A glutamate set among leucines, an isoleucine and tyrosines is the most distinctive feature of this site: a negative charge on an otherwise largely greasy helical face. The target is a YlbF family regulator from Erysipelotrichales, and the sequence shown may be one domain of it.

Target sequence: MELNELLDNLIKEIKCDQRYIDYLEAEKKLYIPENKSLLKTYQSKLDEYEELKKYEQYINNTDIKEEIKKLKKQISQNSDIIDYYQKYHCLNDFLEEITSVVFKDISEELNLSPYRL

That glutamate is the target's E96, with L91, N92, L95, I98 and T99 close by on the same stretch of chain. Other parts of the site include L3, N4, L7, L10 and I11 near the start of the chain, and L110, L112 and Y115 near its end. What should a binder place against each? The binder here is a minibinder of 79 residues, with a short leading loop and three helices.

Starting binder: MPFPGPSSIDYLRIRIAVIISGALIKAVKKSGDEKKKKKAKEYLDRQIKDLKEEAKEDPDLKKILESEIEILEEAKKKL

Co-folded model of the target and the binder:
Amino acid sequence: MELNELLDNLIKEIKCDQRYIDYLEAEKKLYIPENKSLLKTYQSKLDEYEELKKYEQYINNTDIKEEIKKLKKQISQNSDIIDYYQKYHCLNDFLEEITSVVFKDISEELNLSPYRL
Amino acid sequence: MPFPGPSSIDYLRIRIAVIISGALIKAVKKSGDEKKKKKAKEYLDRQIKDLKEEAKEDPDLKKILESEIEILEEAKKKL
């Protein structure tokens, strides 16, 4: 079997794996506008808090902490979002295992740090 | 937690590109065969070409696909 065929087969096997399929289905549910809006608002508040945290000695951050707490509760109660994160982590564990096997005998010749969890 | 949605899809595409790149580098280094090296470069060229065409068709994915292309280009240099 030629190298090109082996690589195409590896990609095919990953895309046929139930963990990949489950992730894609969960992601479709996440694309519902309400779910995306909630996650975007949450991320926006986290970004805002990280900025305000630099001045914690001079300003009261209680209001934004309460907003984040409310949003975190809403997220934890959203079954679509929770299912997505569970499927994402399952797929990620699978891909990390494959990545570890592939790179075991190879030096670090590619810059991978920005793309790892 | 990583940012979900389109960025999550980008993460997966990049992880697959990394796996492909590593597999090609490992196979070429193990054999030392110039014929396998040539075939690996041709495979990467096809993948890069397809990604560039997809990036033209979908501007929303352009940044993501350019990142994937960069990884494949680096792998090609190391063959």

Every structure and every binding effect described here is computed, not measured; plausible as they are, they remain predictions. The starting binder has no reliable predicted placement on the target, so its contacts cannot be described. It serves as the first baseline, and each mutant is compared with the baseline of its moment.

Mutant 1: F3W/Y43F/R46F

Q: The edits fall at F3 in the binder's leading loop and at Y43 and R46 in helix 2. F3W enlarges an aromatic side chain, Y43F removes a hydroxyl, and R46F replaces a positive charge with an aromatic ring. What is the effect?

A: The mutant is a poorer predicted binder, and the baseline stays. Neither version has a trustworthy pose, so no contact can be cited for or against any of the three edits.

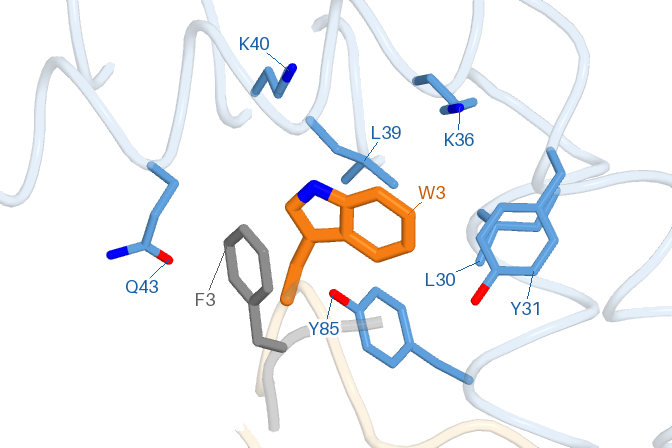
Close-up of F3W, with the old side chain gray, the new one orange and target residues blue, including L30, Y31, L39, Q43 and Y85. The close-ups each come from a single predicted structure, whose polar contacts are dashed; the text goes by what most predictions agree on, which may be fewer bonds.

Mutant 2: L12Y/L24E/A75G

Q: Two edits lie in helix 1 of the binder and one in helix 3. L12Y swaps a leucine for a larger aromatic, L24E puts a negative charge where a greasy residue was, and A75G trims a methyl group. Does the baseline gain?

A: No, the predicted effect is negative, and the baseline is kept. L24E does exchange a greasy side chain for a charged one, but without a dependable pose before or after, the drop cannot be pinned on it.

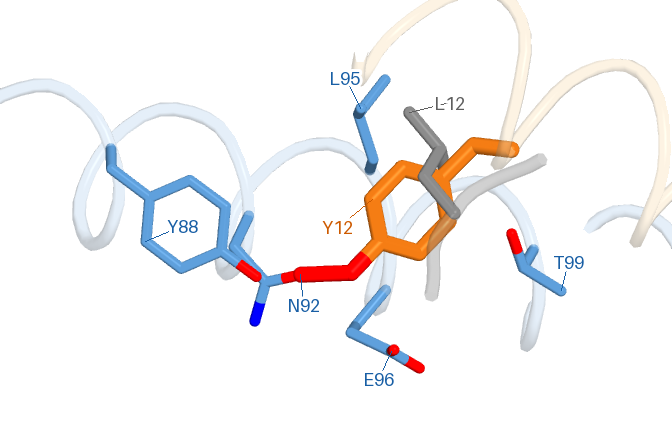
Close-up of L12Y, the old binder laid onto the new pose, with target residues Y88, N92, L95, E96 and T99.

Mutant 3: I16L/V18A/G22V/R46Q

Q: Three edits are in helix 1: I16L reshapes a greasy side chain, V18A shortens one, and G22V adds one. The fourth, R46Q in helix 2, drops a positive charge but stays polar. How does the combination compare?

A: It is predicted to impair binding, so the baseline is unchanged. The modelled placement is again too uncertain to show what any of these residues touches, and the four edits cannot be separated.

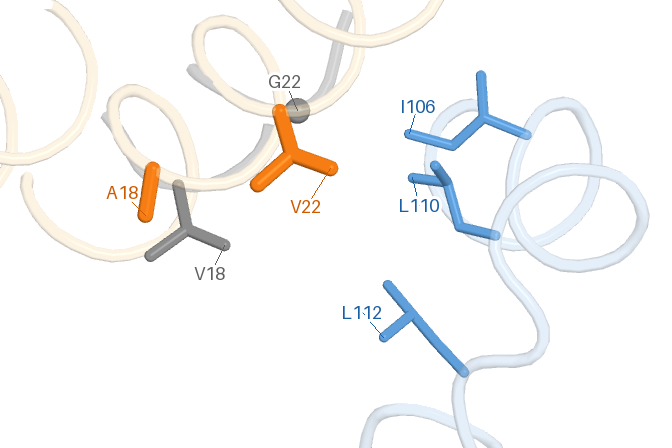
Close-up of G22V and V18A, the old binder laid onto the new pose, with target residues I106, L110 and L112.

Mutant 4: P4K/L12E/L24M/K78D

Q: P4K adds a positive charge in the leading loop. In helix 1, L12E adds a negative charge and L24M keeps a greasy side chain but makes it more flexible. In helix 3, K78D reverses a charge. Is this an advance?

A: It is predicted to be deleterious, and the baseline holds. Three of the four edits alter charge, yet with no settled pose on either side the contacts give no reason for the result.

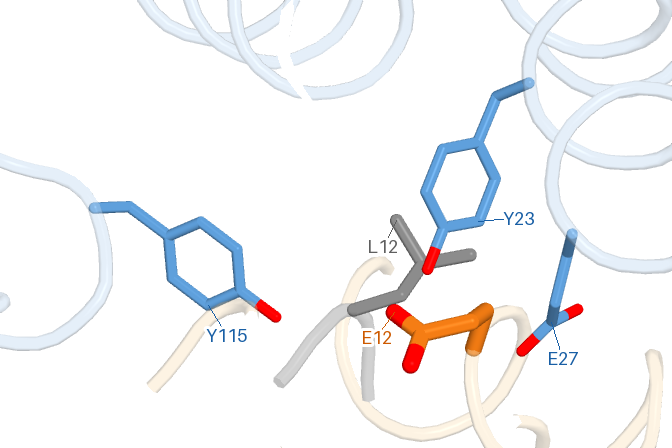
Close-up of L12E, the old binder laid onto the new pose, with target residues Y23, E27 and Y115.

Mutant 5: I19V/K29P/Y43I

Q: In helix 1 of the binder, I19V removes one carbon and K29P replaces a charged lysine with proline. In helix 2, Y43I trades an aromatic for a branched greasy residue. What does the prediction say?

A: This is a poorer predicted binder than the baseline, which stays in place. Proline generally disrupts helices, so K29P may contribute, but that is only an inference, since no contact is resolved.

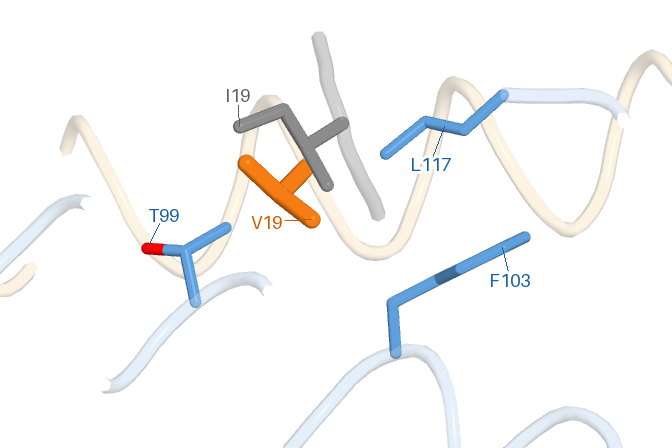
Close-up of I19V, the old binder laid onto the new pose, with target residues T99, F103 and L117.

Mutant 6: P6K/I19S/L24F/I71L

Q: P6K brings a positive charge into the leading loop. I19S puts a small polar residue in helix 1, L24F puts an aromatic in the same helix, and I71L is a mild reshaping in helix 3. Better or worse?

A: Worse: the mutant is predicted to be damaging relative to the baseline, which is retained. The pose remains unreliable, so the part played by each edit stays open.

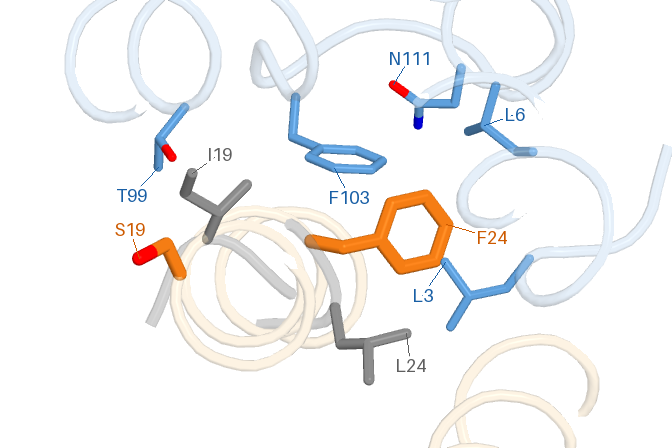
Close-up of I19S and L24F, the old binder laid onto the new pose, with target residues L3, L6, T99, F103 and N111.

Mutant 7: M1Q/L12I/V18I

Q: M1Q makes the first residue of the binder polar. L12I and V18I both give helix 1 an isoleucine, the first by changing the branching and the second by adding a carbon. How does this set fare?

A: It is predicted to be strongly beneficial, a large improvement, and it becomes the new baseline. A confident interface now appears. I12 rests against the target's Y88, L91 and L95, and I18 meets F103 and R116, while Q1 has no lasting contact. The two isoleucines plausibly suit these mostly greasy surroundings, though their shares of the gain are not separated.

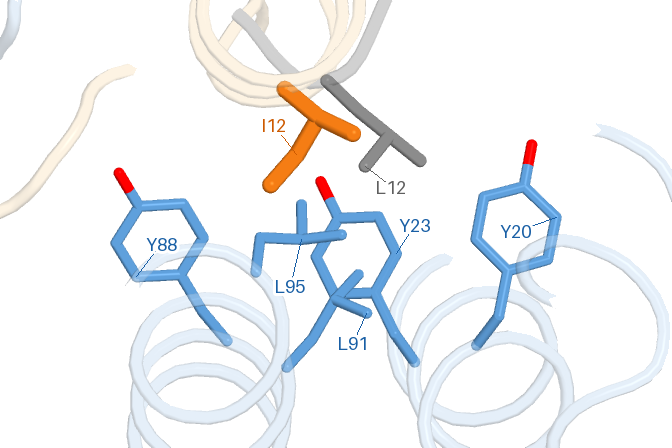
Close-up of L12I, with target residues Y20, Y23, Y88, L91 and L95.

Mutant 8: R15V/L24Y/E70M/K78Y

Q: In the baseline, the binder's R15 forms a salt bridge with the target's E96, hydrogen-bonds to N92 and to the backbone of L117, and lies against L95. L24 packs on L3 and L7, E70 grazes Y115, and K78 contacts L110 and L112 and bonds to the backbone of E109. What happens when R15V, L24Y, E70M and K78Y are made together?

A: The mutant is a far poorer predicted binder, and the baseline is kept. The confident pose disappears, and with it all these contacts. Valine has no charge to pair with E96, which probably hurts, but the other three edits may also matter.

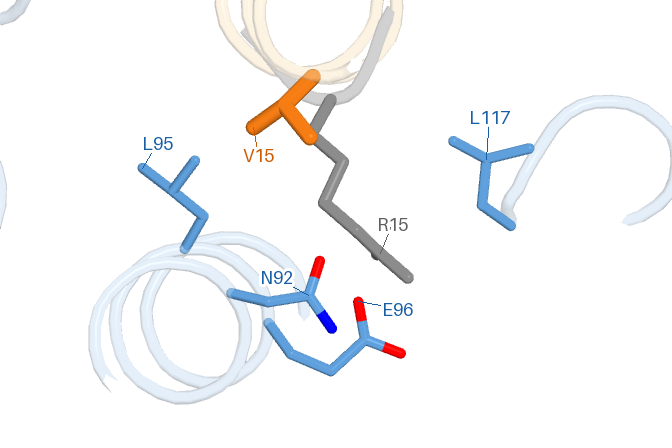
Close-up of R15V, the variant laid onto the earlier design's pose, with target residues N92, L95, E96 and L117.

Mutant 9: I12M/I19F

Q: Both edits are in helix 1. I12 sits against the target's Y88, L91 and L95, and I19 against L95, I98 and T99. Can I12M, a more flexible side chain, and I19F, a bulkier aromatic one, take over?

A: The predicted effect is strongly negative, so the baseline stays. No reliable placement survives. Both replacements are still greasy, so size or shape may be the problem, but the pair does not reveal which edit does the harm.

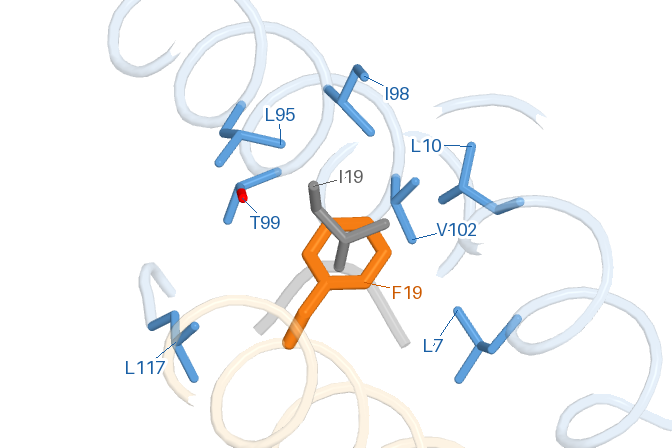
Close-up of I19F, with target residues L7, L10, L95, I98, T99, V102 and L117.

Mutant 10: R15K/K39E

Q: R15K keeps the positive charge facing the target's E96 on a different side chain. K39E, in helix 2, reverses the charge of a residue that forms a salt bridge with the target's E2. Does the mutant hold up?

A: It is a better predicted binder and becomes the new baseline. K15 keeps the salt bridge with E96 and the hydrogen bond to N92, but gives up the link to L117. E39 loses its salt bridge and makes only slight contact with L3, and elsewhere Y11 no longer touches L117. The contacts listed are fewer, so they do not explain the gain.

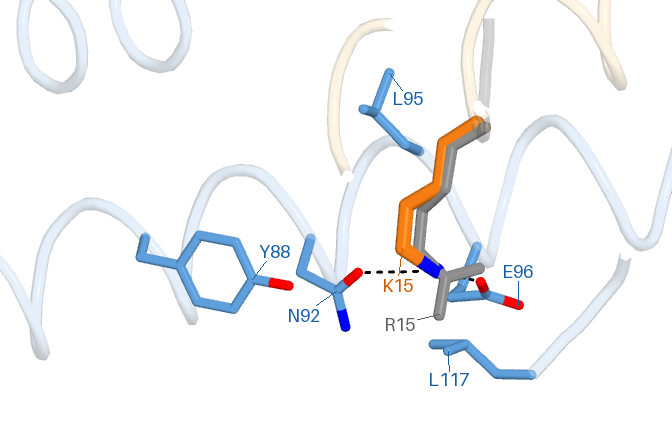
Close-up of R15K, with target residues Y88, N92, L95, E96 and L117.

Mutant 11: S8P/I16V/I20L

Q: All three edits are in helix 1. S8 hydrogen-bonds to the target's Y84 and also touches Y88, I16 lies against the target's I14 and L95, and I20 against L10 and I11. What do S8P, I16V and I20L do?

A: They are predicted to impair binding, and the baseline remains. P8 has no lasting contact, V16 merely grazes I11, and L20 moves to L7. P4 also loses Y88. Proline lacks the hydroxyl of serine, a likely reason for the lost hydrogen bond, though the whole drop cannot be assigned to it.

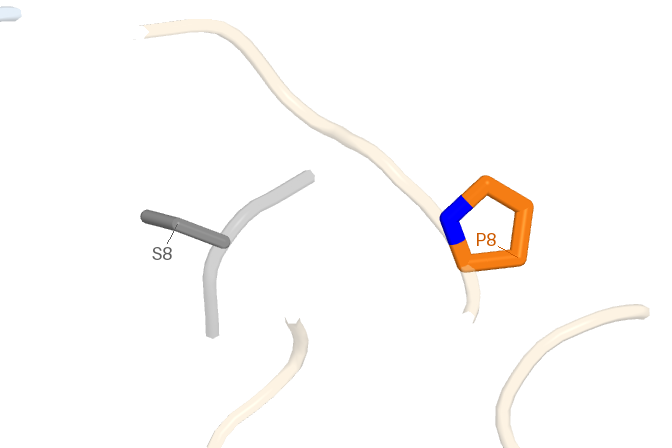
Close-up of S8P, the old binder laid onto the new pose, with no target residue near enough to be drawn.

Mutant 12: K15Y/I20N

Q: K15 holds the salt bridge with the target's E96 and the hydrogen bond to N92, and I20 packs on L10 and I11. Here K15Y removes the charge, and I20N puts a polar side chain on a greasy patch. Is either change tolerated?

A: Together they are predicted to be severely damaging, and the baseline is unchanged. The confident pose is lost. Tyrosine cannot supply the positive charge that E96 had been paired with, a likely contributor, but I20N could be as costly.

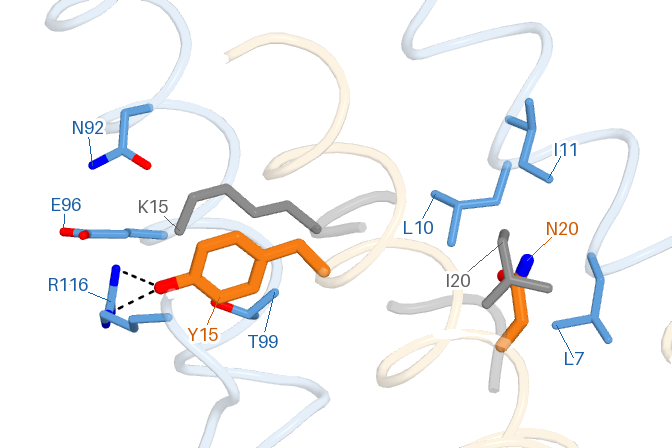
Close-up of K15Y and I20N, with target residues L7, L10, I11, N92, E96, T99 and R116.

Mutant 13: S8A/I19A

Q: S8 hydrogen-bonds to the target's Y84, and I19 fills space against L10, L95, I98 and T99. S8A removes the hydroxyl, and I19A cuts the side chain down to a methyl group. How much does it matter?

A: A great deal: this is a far poorer predicted binder, and the baseline stands. No dependable pose is left. Alanine offers much less greasy surface than isoleucine, which may well count at position 19, but the loss at S8 is mixed in with it.

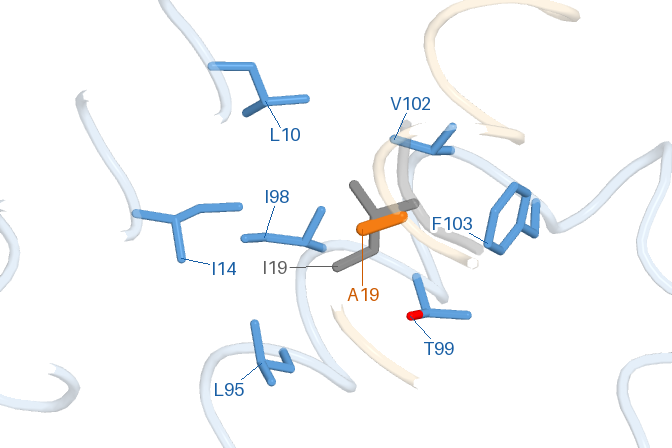
Close-up of I19A, with target residues L10, I14, L95, I98, T99, V102 and F103.

Mutant 14: A23D/R46G/K78T

Q: A23 in helix 1 lightly touches the target's L7, L10 and V102. R46 in helix 2 is just within reach of N4, and K78 in helix 3 packs on L110 and bonds to the backbone of E109. What follows from A23D, R46G and K78T?

A: The mutant is predicted to be strongly deleterious, leaving the baseline as it was. The confident placement vanishes. A23D sets a negative charge among greasy target residues, a probable penalty, though the other two edits also remove side chains that made contact.

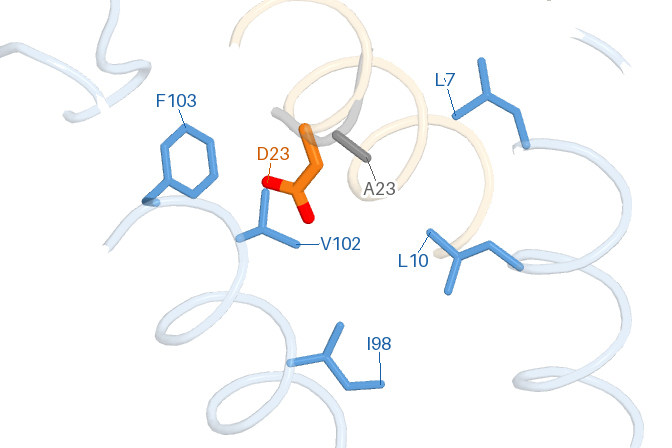
Close-up of A23D, the variant laid onto the earlier design's pose, with target residues L7, L10, I98, V102 and F103.

Mutant 15: F3K/Y11W/K26R/K78L

Q: F3 in the loop packs on the target's L39 and Y85, and Y11 in helix 1 has only a light touch on Y88. K26, also in helix 1, packs on V102 and I106 and bonds to the backbone of V101 and V102, while K78 in helix 3 reaches L110 and the backbone of E109. Are F3K, Y11W, K26R and K78L an improvement?

A: Yes, the predicted effect is positive, and this mutant becomes the baseline. W11 now packs on Y23, Y88, L91 and N92 and hydrogen-bonds to Y23. K3 bonds to Q43, R26 keeps V102 and bonds to the backbone of K104, and L78 keeps L110 without the bond to E109. S8 gains Y23 and a backbone hydrogen bond to E27, whereas P4 and I12 lose Y88. Tryptophan's larger aromatic surface plausibly helps, but the four edits are not told apart.

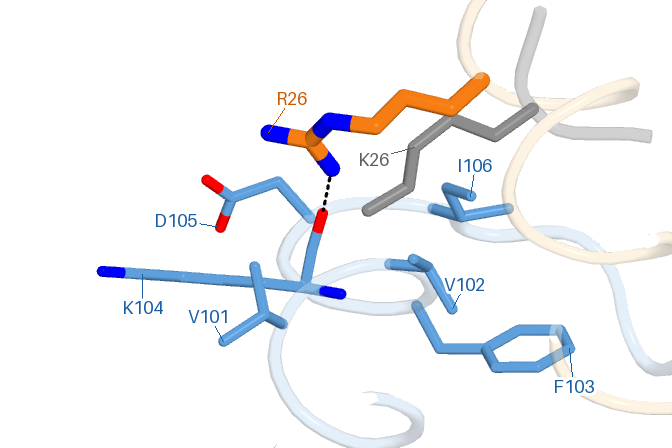
Close-up of K26R, with target residues V101, V102, F103, K104, D105 and I106.

Mutant 16: K38A/S67K/I71M

Q: K38 in helix 2 has no lasting contact with the target. In helix 3, S67 packs on Y115, and I71 on L112 and Y115. What do K38A, S67K and I71M bring?

A: The mutant is a poorer predicted binder, and the baseline is retained. K67 loses Y115, while M71 keeps both of its partners and A38 is as uninvolved as the lysine was. In helix 2, E39 lets go of L3 and Y43 of N4. These lost contacts agree with the decline but do not single out one edit.

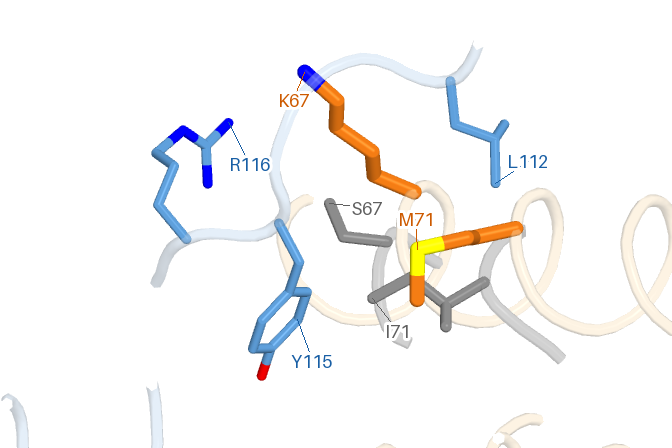
Close-up of I71M and S67K, the old binder laid onto the new pose, with target residues L112, Y115 and R116.

Mutant 17: I19F/R46K

Q: I19 packs on the target's L95, I98 and T99, and R46 hydrogen-bonds to N4. I19F brings in a bulkier aromatic, and R46K keeps the positive charge on a different side chain. Does the interface adapt?

A: Only in part: the mutant is predicted to be far worse, and the baseline stays. F19 shifts to L10 and V102, and K46 makes no steady contact. I16 gains I11 and A27 gains L3, while E39 loses L3 and its unfavorable closeness to E2. Phenylalanine is probably too large to sit as isoleucine does, though the lost bond to N4 may add to the damage.

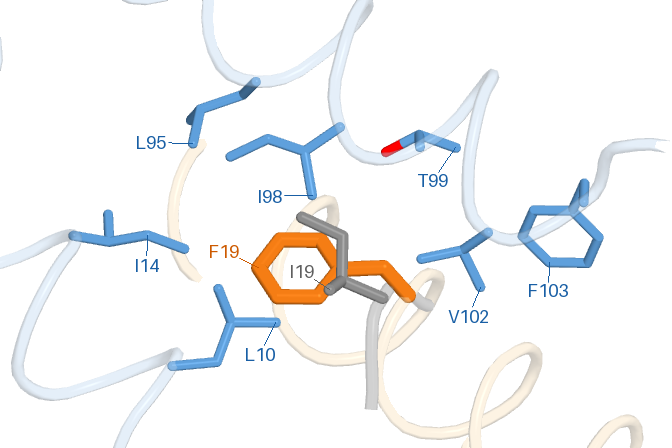
Close-up of I19F, with target residues L10, I14, L95, I98, T99, V102 and F103.

Mutant 18: K29R/A40R

Q: K29, late in helix 1, forms a salt bridge with the target's E108, and A40 in helix 2 lightly touches L3. K29R preserves the charge, and A40R adds one with a much longer side chain. What is the result?

A: It is a far poorer predicted binder, so the baseline is not replaced. R29 pairs with E109 instead of E108, and R40 packs on L3. P6 gains Y31, while P2 loses Y85 and E39 loses L3. Since a salt bridge is still present, these modest changes do not explain so large a drop.

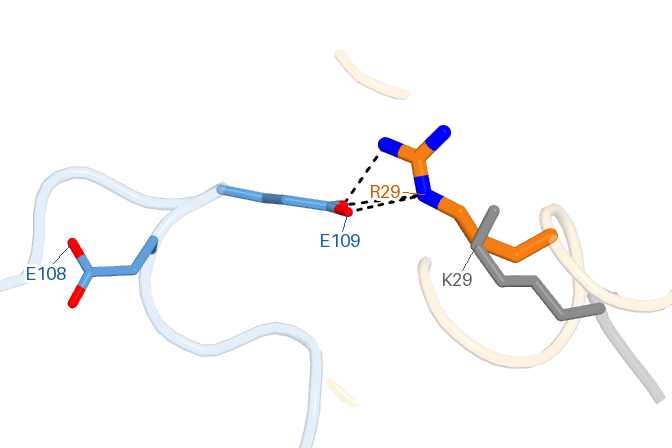
Close-up of K29R, with target residues E108 and E109.

The overall best is therefore mutant 15, which also carries the edits of mutants 7 and 10. It is predicted to be a far better binder than the starting design, with a confident modelled interface.

Final binder: QPKPGPSSIDWIRIKIAIIISGALIRAVKKSGDEKKKKEAKEYLDRQIKDLKEEAKEDPDLKKILESEIEILEEAKKLL

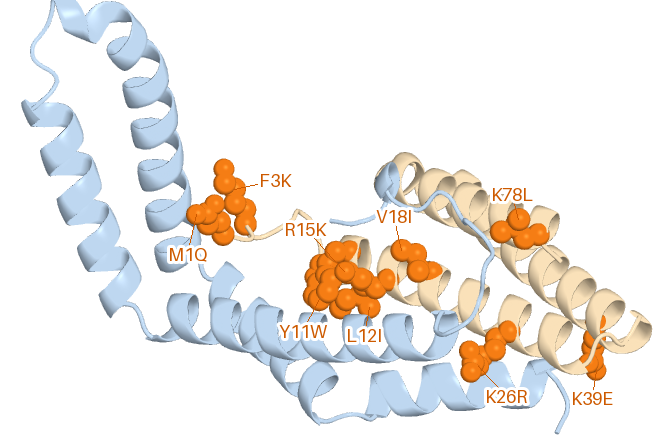
The whole final complex, target pale blue and binder pale orange, with the side chains that differ from the start as orange spheres.

What does this target want from a binder? Every mutant combines several edits, so the answers are leanings in the predictions, not proven rules.

Helix 1 carries most of the interface. The predictions favor a positive charge at position 15, facing the target's E96 and N92: arginine and lysine both appear in successful baselines, while the mutants with valine or tyrosine fall far behind. They favor isoleucine at position 19, against L95, I98 and T99; valine, serine, alanine and phenylalanine all occur only in poorer mutants. Isoleucine also looks suitable at 12, 18 and 20, where the target is largely greasy, and leucine at 24, against L3 and L7. At position 11, a tryptophan among Y23, Y88, L91 and N92 accompanies a gain. Serine at position 8 is worth keeping, as both proline and alanine there come with losses.

Around this core, the predictions favor K29 near E108, R46 beside N4, and S67 and I71 near Y115. Position 78 is more forgiving: lysine and leucine both serve in baselines next to L110, though aspartate, tyrosine and threonine appear only in poorer mutants.

What is best avoided is a negative charge against the greasy patch of L7, L10 and V102, the loss of the positive charge facing E96, and a change of size at position 19. One puzzle remains: E39 sits close to the like-charged E2 in the best design, so that spot may have room for improvement.